Biochemist: The target is a co-chaperone DjlA N-terminal domain-containing protein, possibly just one domain of it. The site is a mostly helical surface with a short loop, and the binder is an antibody Fv.

Target sequence: MFERLFPRRKPDPKPLPQPTPQLALGALLVRVALADRTYRAAEVGQIDRILAQTFGLKPIEAAKLRATCEALERHAPGTPEFAQILREEVPYEDRKALGDAMWSVALADGARDDDEEIQLLAIETALGLSDADMTAAREKALNAL

Starting Fv: VH: QVQLQQSGAELVKPGASVKLSCKASGYTFTSYGMYWVKQRPGQGLEWIGEINPDSGSTNFNEKFKSKATLTVDKSSSTAYMQLSSLTSEDSAVYYCTREPRFDYWGQGTLVTVSA VL: DIQMTQSPASLSVSVGETVTITCRASENIHRYLAWYQQKQGKSPQLLVYATKYLFDGVPSRFSGSGSGTQYSLKINSLQSEDFGSYYCQHSRKGTITFGGGTKLEIK

Computed backbone of the complex, before any changes:
């Protein structure tokens, strides 16, 4: 049911990688998908598509990056640290595109979950995204259903 | 450590113009929008406008569209606001602040318009 | 345009009391609501964003809540440093609106 979201006991865990913009982006997308503690195939597929498009990755490379982001999300600092990396290294227009992507993940299966909306608002705020642009991003994702 | 350092107080005559500055440090200037806010003595906060420091794109409260001009100088990480055709209604403290949710503010610049 | 009606306009209270400040929007703002504190002679400071999330360093005696058109800021067990003015705020494209403010004064 959820074994890939929880670490296995036994092996000494490898050191977590240092957060890069790729890892910070992926970790935030995973955090949105896990906001209601349920990780759905549509959300996984959408995360992989976004990572592949954003970073020019082949599908297997995107899936590997997502798996690393899942480990980072589980064991790493909260949303402000990931968002700070992106604020420092990514121009506003690209962070806005991330906001569009986060809404597309949150609505990937058509469900509107109050927990996902709340988590997304926290991430948008931490990324320095304007409320006006994120209101438009929400409407764009709804129209794409 | 994020800091927004604003220019000093201005005493100006009606009909004049004034140019206020807001120098940013401690973060990547082009990664955050810059906002300007007016506060008259003993009154609340009123949004003037915003500028995207990367593109130079602006957006204004309609009330201030003919009053304020916003620009940036990327090389000095400095935002500017020019206020034109000053009247006593323009006497206020003017703040710069960055998006989102205005997490960091300049110290404010007092503008006094007096005959 | 969205109107933000903040109440009360002022309060006179003692240290240790619990207060609630409310902010009503003229339409659904989908929890895009922030709270700011302004002490006398100082710049405003962010307290709460996205209705309920505390900004870094804000004490846990502050809490925000609400949805739809009605939002609240609660301050449990007031401290002497909590006196000042409080503003709610909402943004959308082309419009950034502050509430009228609430002045919190020592009794």
């Amino acid at each position: 049911m959820f074994e890939r979201l929880f670490p296995r006991r036994k092996p000494d865990p490898k050191p977590l990688p240092q957060p890069t913009p790729q890892l910070a982006l992926g970790a935030l997308l995973v955090r949105v998908a896990l906001a209601d503690r349920t990780y759905r195939a549509a959300e996984v597929g959408q995360i992989d598509r976004i990572l592949a498009q954003t970073f020019g990755l082949k599908p297997i490379e995107a899936a590997k990056l997502r798996a690393t982001c899942e480990a980072l999300e589980r064991h790493a600092p909260g949303t402000p640290e990931f968002a700070q990396i992106l604020r420092e290294e990514v121009p506003y227009e690209d962070r806005k595109a991330l906001g569009d992507a986060m809404w597309s993940v949150a609505l990937a299966d058509g469900a509107r979950d109050d927990d996902e909306e709340i988590q997304l608002l926290a991430i948008e705020t931490a990324l320095g995204l304007s409320d006006a642009d994120m209101t438009a991003a929400r409407e764009k994702a709804l129209n794409a259903l | 450590q994020v800091q927004l350092q604003q220019s000093g107080a201005e005493l100006v005559k009606p009909g004049a113009s004034v140019k206020l500055s807001c120098k940013a440090s401690g973060y990547t200037f082009t990664s955050y929008g810059m906002y300007w806010v007016k506060q008259r003595p003993g009154q609340g906060l009123e949004w003037i406008g915003e500028i995207n420091p990367d593109s130079g794109s602006t957006n204004f409260n309609e009330k201030f569209k003919s009053k304020a001009t916003l620009t940036v100088d990327k090389s000095s990480s400095t935002a500017y606001m020019q206020l034109s055709s000053l009247t006593s209604e323009d006497s206020a403290v003017y703040y710069c602040t960055r998006e989102p949710r205005f997490d960091y503010w300049g110290q404010g610049t007092l503008v006094t318009v007096s005959a | 345009d969205i109107q933000m009606t903040q109440s009360p306009a002022s309060l006179s209270v003692s240290v240790g009391e619990t207060v609630t400040i409310t902010c009503r929007a003229s339409e659904n703002i989908h929890r895009y609501l922030a709270w700011y504190q302004q002490k006398q002679g100082k710049s405003p400071q962010l307290l709460v964003y996205a209705t309920k999330y505390l900004f870094d360093g804000v004490p846990s005696r502050f809490s925000g809540s609400g949805s739809g058109t009605q939002y609240s800021l609660k301050i449990n067990s007031l401290q002497s440093e909590d006196f000042g003015s409080y503003y709610c705020q909402h943004s959308r494209k082309g419009t950034i609106t502050f509430g009228g403010g609430t002045k919190l004064e020592i009794k």

What should I know before following the substitutions?

Structural biologist: Every structure and binding effect here comes from calculation, not experiment. Numbering runs sequentially along each chain, without an antibody scheme. HC and LC mark the binder's heavy and light chains, and unprefixed residues belong to the target. Each variant is compared with the parent sequence, the best design so far.

Biochemist: We begin with HC P100->T / LC R31->H / LC Y32->R / LC K93->G, spanning CDR-H3, L1 and L3. What do the original residues touch?

Structural biologist: The starting Fv has no reliable placement, so I can't say. This variant is a far better predicted binder and becomes the parent sequence. LC H31 hydrogen-bonds to D114 and rests against E117 and I118. LC R32 lies on L121 and M134, bonding to the latter's backbone. The LC G93 backbone bonds to T135, while HC T100 grazes the loop around S130. No one substitution can take the credit.

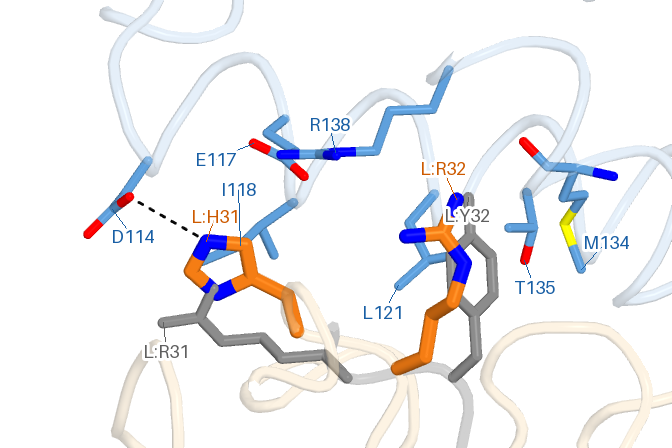
LC Y32->R / LC R31->H near D114, E117, I118, L121 and M134, with old side chains gray, new ones orange and target residues blue. Dashes in these pictures mark polar contacts in a single prediction; the text follows the consensus of the predictions, so the two can differ.

Biochemist: What about HC Y32->E / HC G33->W / HC N52->W / LC G94->W?

Structural biologist: In CDR-H1, HC Y32 leans on R87. HC G33 and HC N52 have no consistent partner, and LC G94 brushes D131 and A132. The set is predicted to impair binding severely, leaving no dependable pose. Three added tryptophans may be more bulk than the interface can hold.

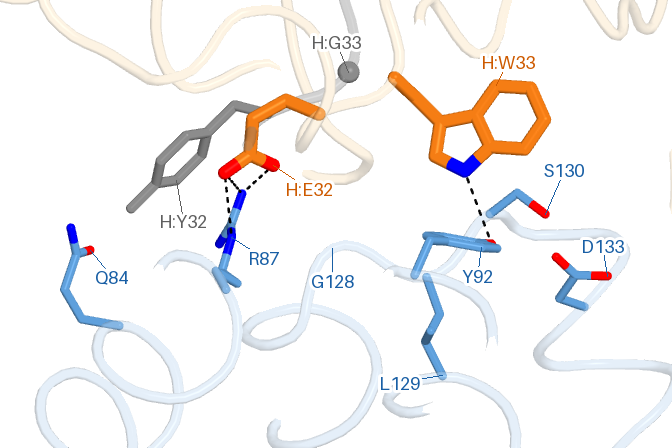
HC G33->W / HC Y32->E beside target Q84, R87, Y92 and S130.

Biochemist: And HC G33->M / LC R92->Y?

Structural biologist: HC G33 makes no lasting contact, and LC R92, in CDR-L3, only skims T135. This is a better predicted binder, and both substitutions carry forward. HC M33 reaches S130, while LC Y92 lies against T135 and hydrogen-bonds to E139. Elsewhere, HC T100 gains M134 and LC R32 forms a salt bridge with E117. The pair plausibly fills underused space, though their shares can't be separated.

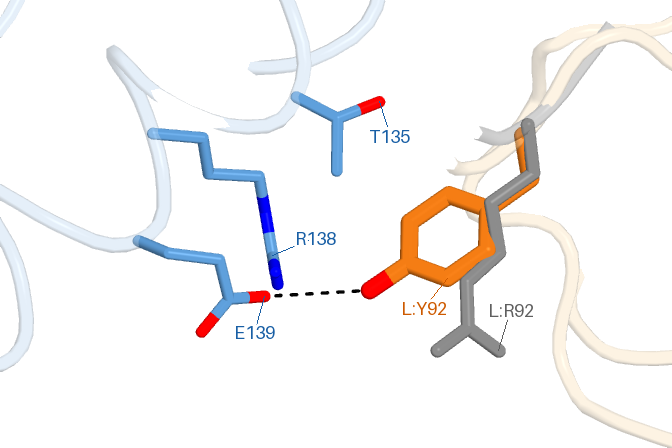
LC R92->Y with T135, R138 and E139.

Biochemist: LC Y53->F removes a hydroxyl in CDR-L2. How does it fare?

Structural biologist: The tyrosine sits against I118 and A122. Replacing it is predicted to impair binding. Phenylalanine keeps both contacts, so the local picture doesn't explain the result. The heavy chain does shift, gaining other contacts but losing its packing on S130 and the HC S31 backbone bond to R87.

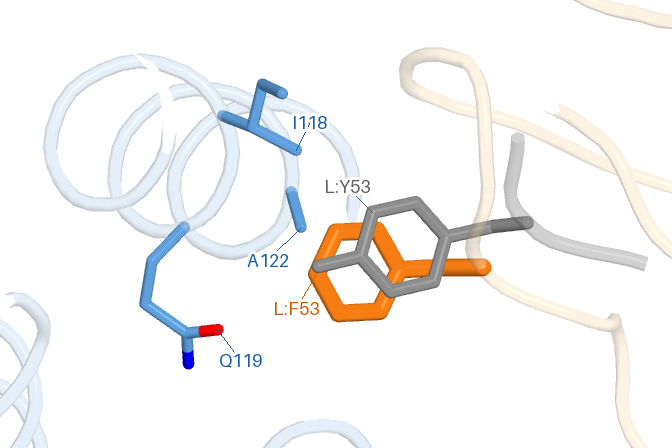
LC Y53->F next to I118, Q119 and A122.

Biochemist: What happens with HC D54->P / LC Y92->I?

Structural biologist: HC D54, in CDR-H2, just reaches target Y92, and LC Y92 engages T135 and E139. The result is a poorer predicted binder. The proline finds no partner, and the isoleucine only grazes D131 and T135. Despite new polar contacts elsewhere, the E139 bond, the S130 packing and the HC S31 bond to R87 all go. Losing the tyrosine's reach may matter, but the proline could contribute too.

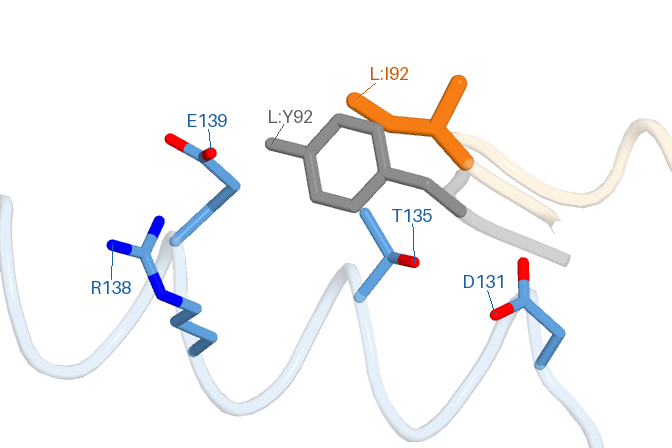
LC Y92->I among D131, T135, R138 and E139.

Biochemist: How about LC G94->Y alone?

Structural biologist: That CDR-L3 glycine lightly touches D131, A132 and T135. Tyrosine here is predicted to impair binding. It packs against A132, but LC R32 trades its E117 salt bridge for contacts with M134. I suspect the ring nudges the light chain out of a more favorable seat.

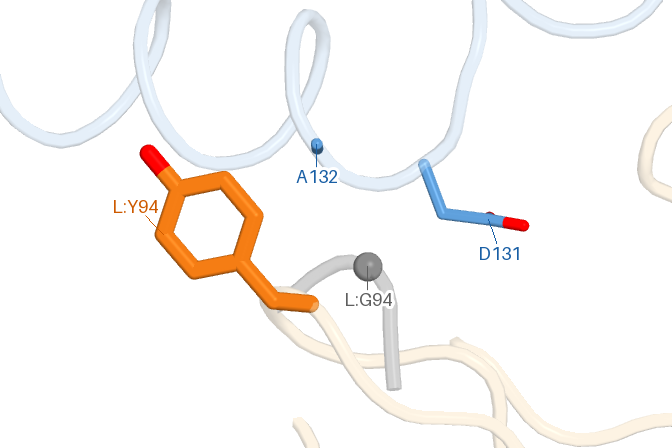
LC G94->Y by D131 and A132.

Biochemist: Take HC T28->D / HC T30->I / HC D54->R / HC E99->K.

Structural biologist: HC T28 and HC D54 brush E88 and target Y92 respectively, HC T30 has no regular contact, and HC E99 in CDR-H3 forms a salt bridge with R87. This variant is a much poorer predicted binder, with no trustworthy placement. Putting a positive lysine opposite R87 is the obvious suspect, although it isn't isolated.

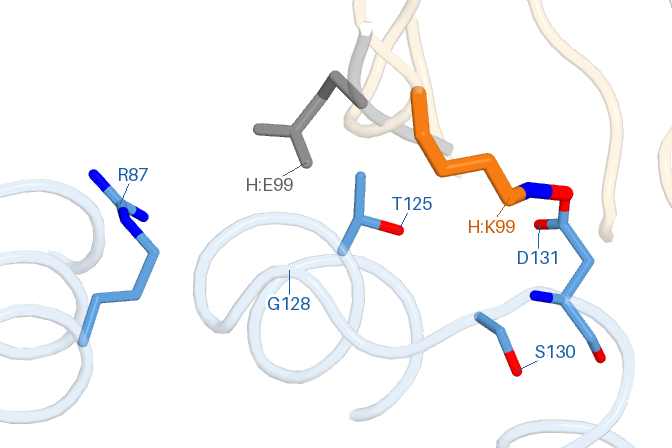
HC E99->K with R87, T125, G128 and S130.

Biochemist: What does LC Y53->I do?

Structural biologist: The tyrosine, as before, covers I118 and A122. Isoleucine is predicted to improve binding and joins the parent sequence. It contacts only I118. Since phenylalanine fares poorly, hydrophobicity alone can't be the reason. A compact, branched shape may fit better than a ring, but the contacts don't establish that.

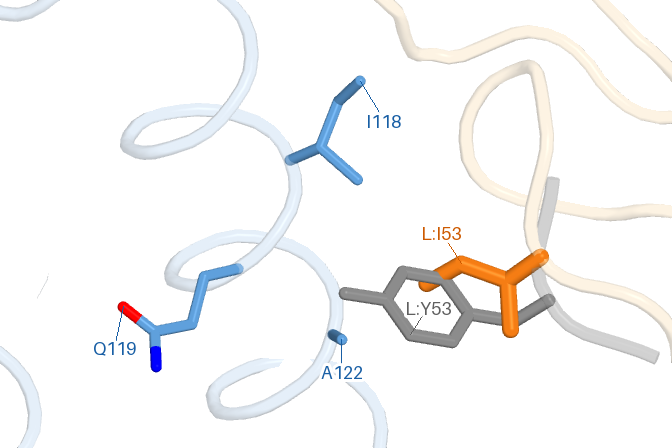
LC Y53->I alongside I118, Q119 and A122.

Biochemist: And HC D54->V / LC I53->G / LC G93->D / LC G94->S?

Structural biologist: HC D54 now has no stable contact, and LC I53 rests on I118. LC G93 bonds to T135 through its backbone, and LC G94 skims D131, A132 and T135. Together the substitutions are predicted to impair binding greatly, and the pose becomes uncertain. Stripping a hydrophobic contact, replacing two flexible glycines and adding an acid near D131 could each play a part.

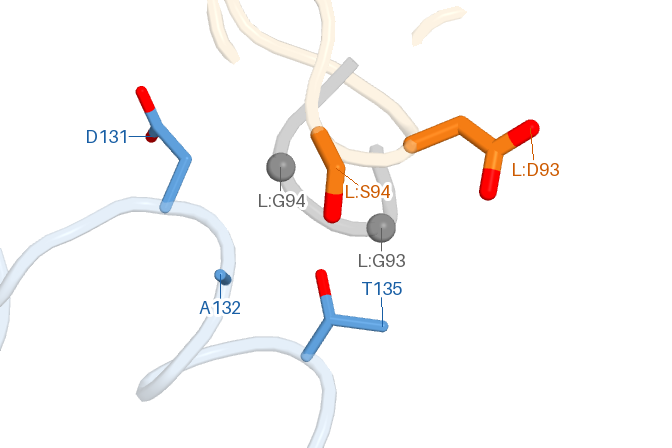
LC G94->S / LC G93->D near D131, A132 and T135.

Biochemist: Where does LC S91->R / LC Y92->W lead?

Structural biologist: In CDR-L3, LC S91 nestles against D131 and hydrogen-bonds to it, while LC Y92 holds T135 and E139. We get a poorer predicted binder, even though the arginine forms a salt bridge with D131. The tryptophan covers T135 and R138 but misses the E139 bond, and HC R101 ends up near the similarly charged R87. The new salt bridge apparently doesn't repay those costs.

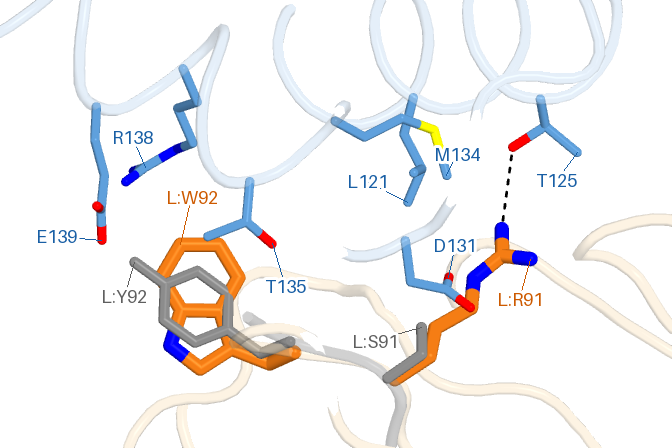
LC Y92->W / LC S91->R with D131, T135, R138 and E139.

Biochemist: Consider HC Y32->F / LC S91->A / LC Y92->F / LC I96->D.

Structural biologist: The first three hydrogen-bond to Q84, D131 and E139 respectively, and LC I96 lies at the edge of D131. The combination is predicted to impair binding. Packing on R87, D131 and T135 survives, but all three bonds vanish with the hydroxyls, and LC D96 brings negative charge up to D131. Either the lost bonds or the repulsion could be responsible.

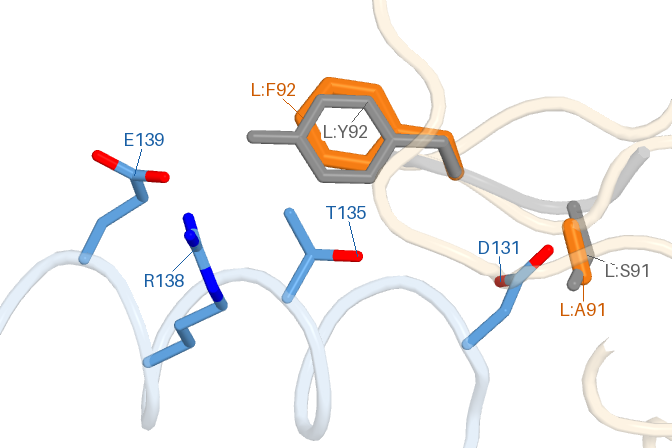
LC Y92->F / LC S91->A facing D131, T135, R138 and E139.

Biochemist: What of LC S91->Q / LC G93->L?

Structural biologist: The serine bonds to D131 and the glycine backbone to T135. This one is a poorer predicted binder. Glutamine touches D131 without bonding, and the backbone of LC residues 92 to 94 bonds to D131 instead. The T135 bond and the HC T100 packing on S130 disappear. The larger side chains seem to push the loop into a less favorable arrangement.

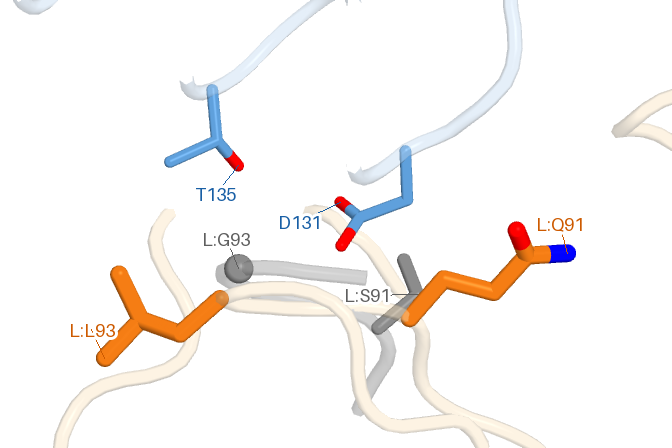
LC G93->L / LC S91->Q around D131 and T135.

Biochemist: And LC H30->W / LC K52->R?

Structural biologist: LC H30, in CDR-L1, lies against R138 and hydrogen-bonds to it. LC K52, in CDR-L2, pairs with D115 and rests on I118. Predicted binding is essentially unchanged, so the parent sequence stays. Arginine preserves both of lysine's roles, and tryptophan gives up the bond but packs on E117 as well as R138, perhaps an even trade.

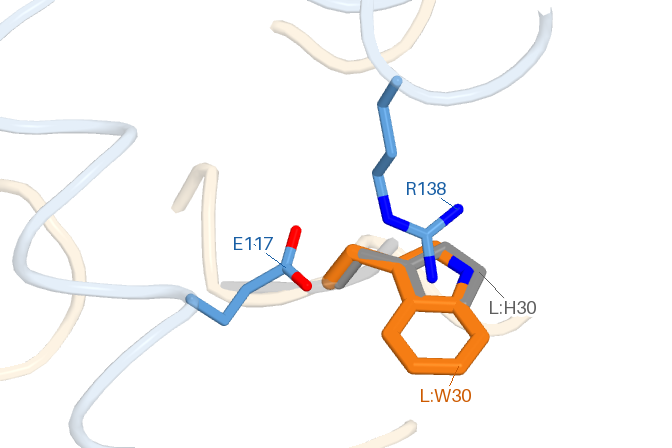
LC H30->W with E117 and R138.

Biochemist: Does LC H30->Y make a difference?

Structural biologist: It replaces the same histidine bonded to R138. The variant is neither a better nor a poorer predicted binder to any clear degree, and isn't kept. Tyrosine packs on R138 without the bond, suggesting that a ring against this arginine is enough.

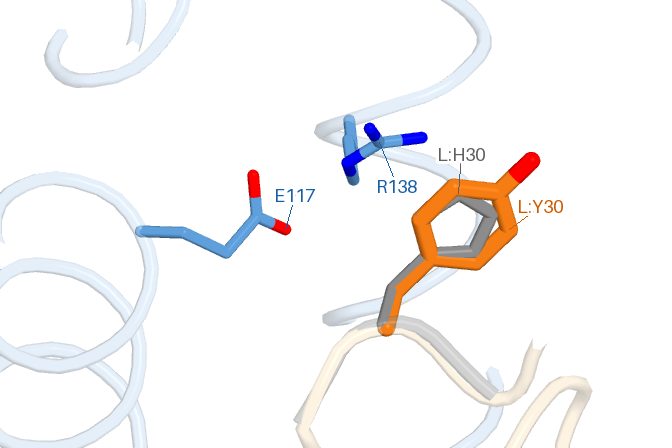
LC H30->Y close to E117 and R138.

Biochemist: How does HC R101->Y behave?

Structural biologist: This CDR-H3 arginine lies along T125. The substitution is predicted to impair binding, although tyrosine keeps that contact. Neighboring HC T100 leaves S130 and bonds to the L129 backbone, and HC N52 meets target Y92. A shifted loop may be the cost, but the contacts give no firm explanation.

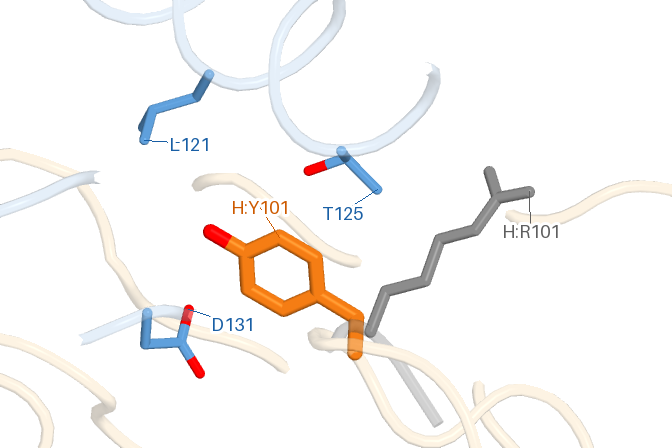
HC R101->Y amid L121, T125 and D131.

Biochemist: What about HC E99->L by itself?

Structural biologist: The glutamate is the salt-bridge partner of R87. Leucine makes a poorer predicted binder. It packs on G128, but the salt bridge and the HC S31 backbone bond to R87 are lost, and a new bond from HC Y32 to R87 apparently can't compensate. Along with the lysine-containing variant, this suggests that the position needs negative charge.

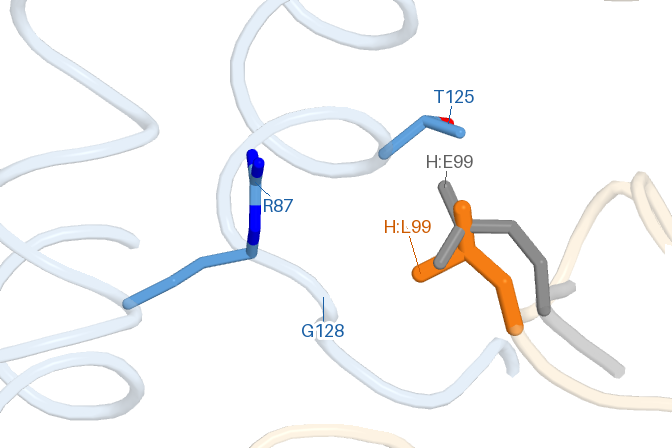
HC E99->L near R87, T125 and G128.

Biochemist: And HC Y35->L / LC A50->P?

Structural biologist: HC Y35 has slight contact with D131, and LC A50, in CDR-L2, sits on L121. The pair is predicted to impair binding. The proline spreads across I118, L121 and A122, and its neighbors gain packing too, but the leucine finds no partner and HC T100 loses M134. Extra light-chain contact may come at the expense of the heavy chain's fit.

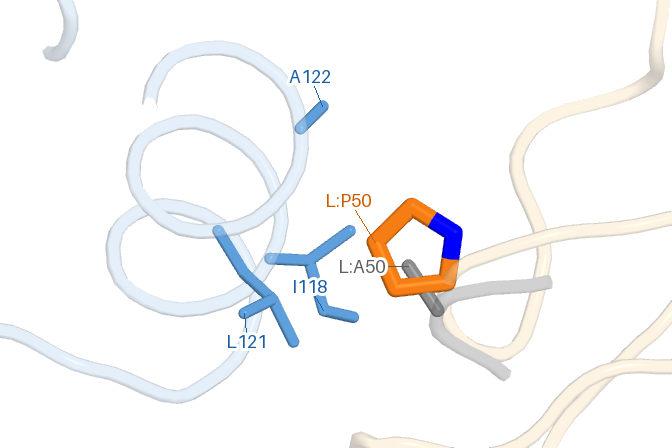
LC A50->P against I118, L121 and A122.

Biochemist: Which design comes out best overall?

Structural biologist: The one carrying HC G33->M / HC P100->T / LC R31->H / LC Y32->R / LC Y53->I / LC R92->Y / LC K93->G. It is a far better predicted binder than the start, with a confidently modelled interface.

Final Fv: VH: QVQLQQSGAELVKPGASVKLSCKASGYTFTSYMMYWVKQRPGQGLEWIGEINPDSGSTNFNEKFKSKATLTVDKSSSTAYMQLSSLTSEDSAVYYCTRETRFDYWGQGTLVTVSA VL: DIQMTQSPASLSVSVGETVTITCRASENIHHRLAWYQQKQGKSPQLLVYATKILFDGVPSRFSGSGSGTQYSLKINSLQSEDFGSYYCQHSYGGTITFGGGTKLEIK

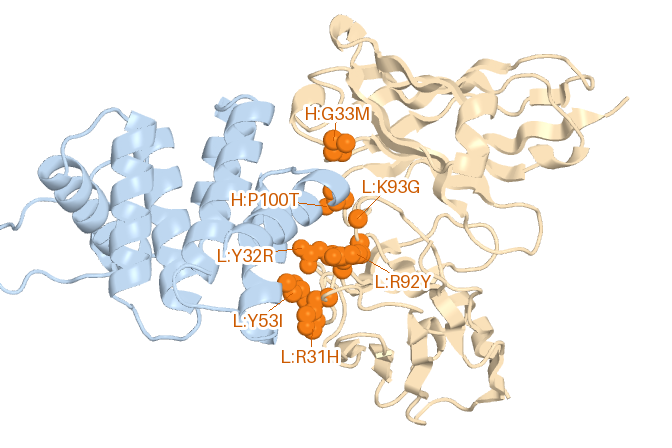
The whole final complex, with the target pale blue, the binder pale orange and side chains that differ from the start as orange spheres.

Biochemist: So what does this target want from a binder?

Structural biologist: The predictions favor matched charges around a modest hydrophobic patch. R87 takes an acid at HC 99, supported by the HC S31 backbone and HC Y32. The acidic D114, D115 and E117 are met by histidine at LC 31, lysine or arginine at LC 52, and arginine at LC 32. I118 and L121 suit compact nonpolar residues, isoleucine at LC 53 and alanine at LC 50.

Around D131 and T135, the favored CDR-L3 is small and polar, with LC S91 and glycines at LC 93 and 94, plus LC Y92 reaching E139, though most of that evidence comes from combined substitutions. HC M33 and HC T100 cover S130, and HC R101 is preferred over tyrosine at T125. LC 30 accepts several rings against R138.

The predictions argue against removing the acid opposite R87, adding acids near D131, crowding the small CDR-L3 positions or dropping hydrogen-bonding hydroxyls. An added contact is of doubtful value when it disturbs others.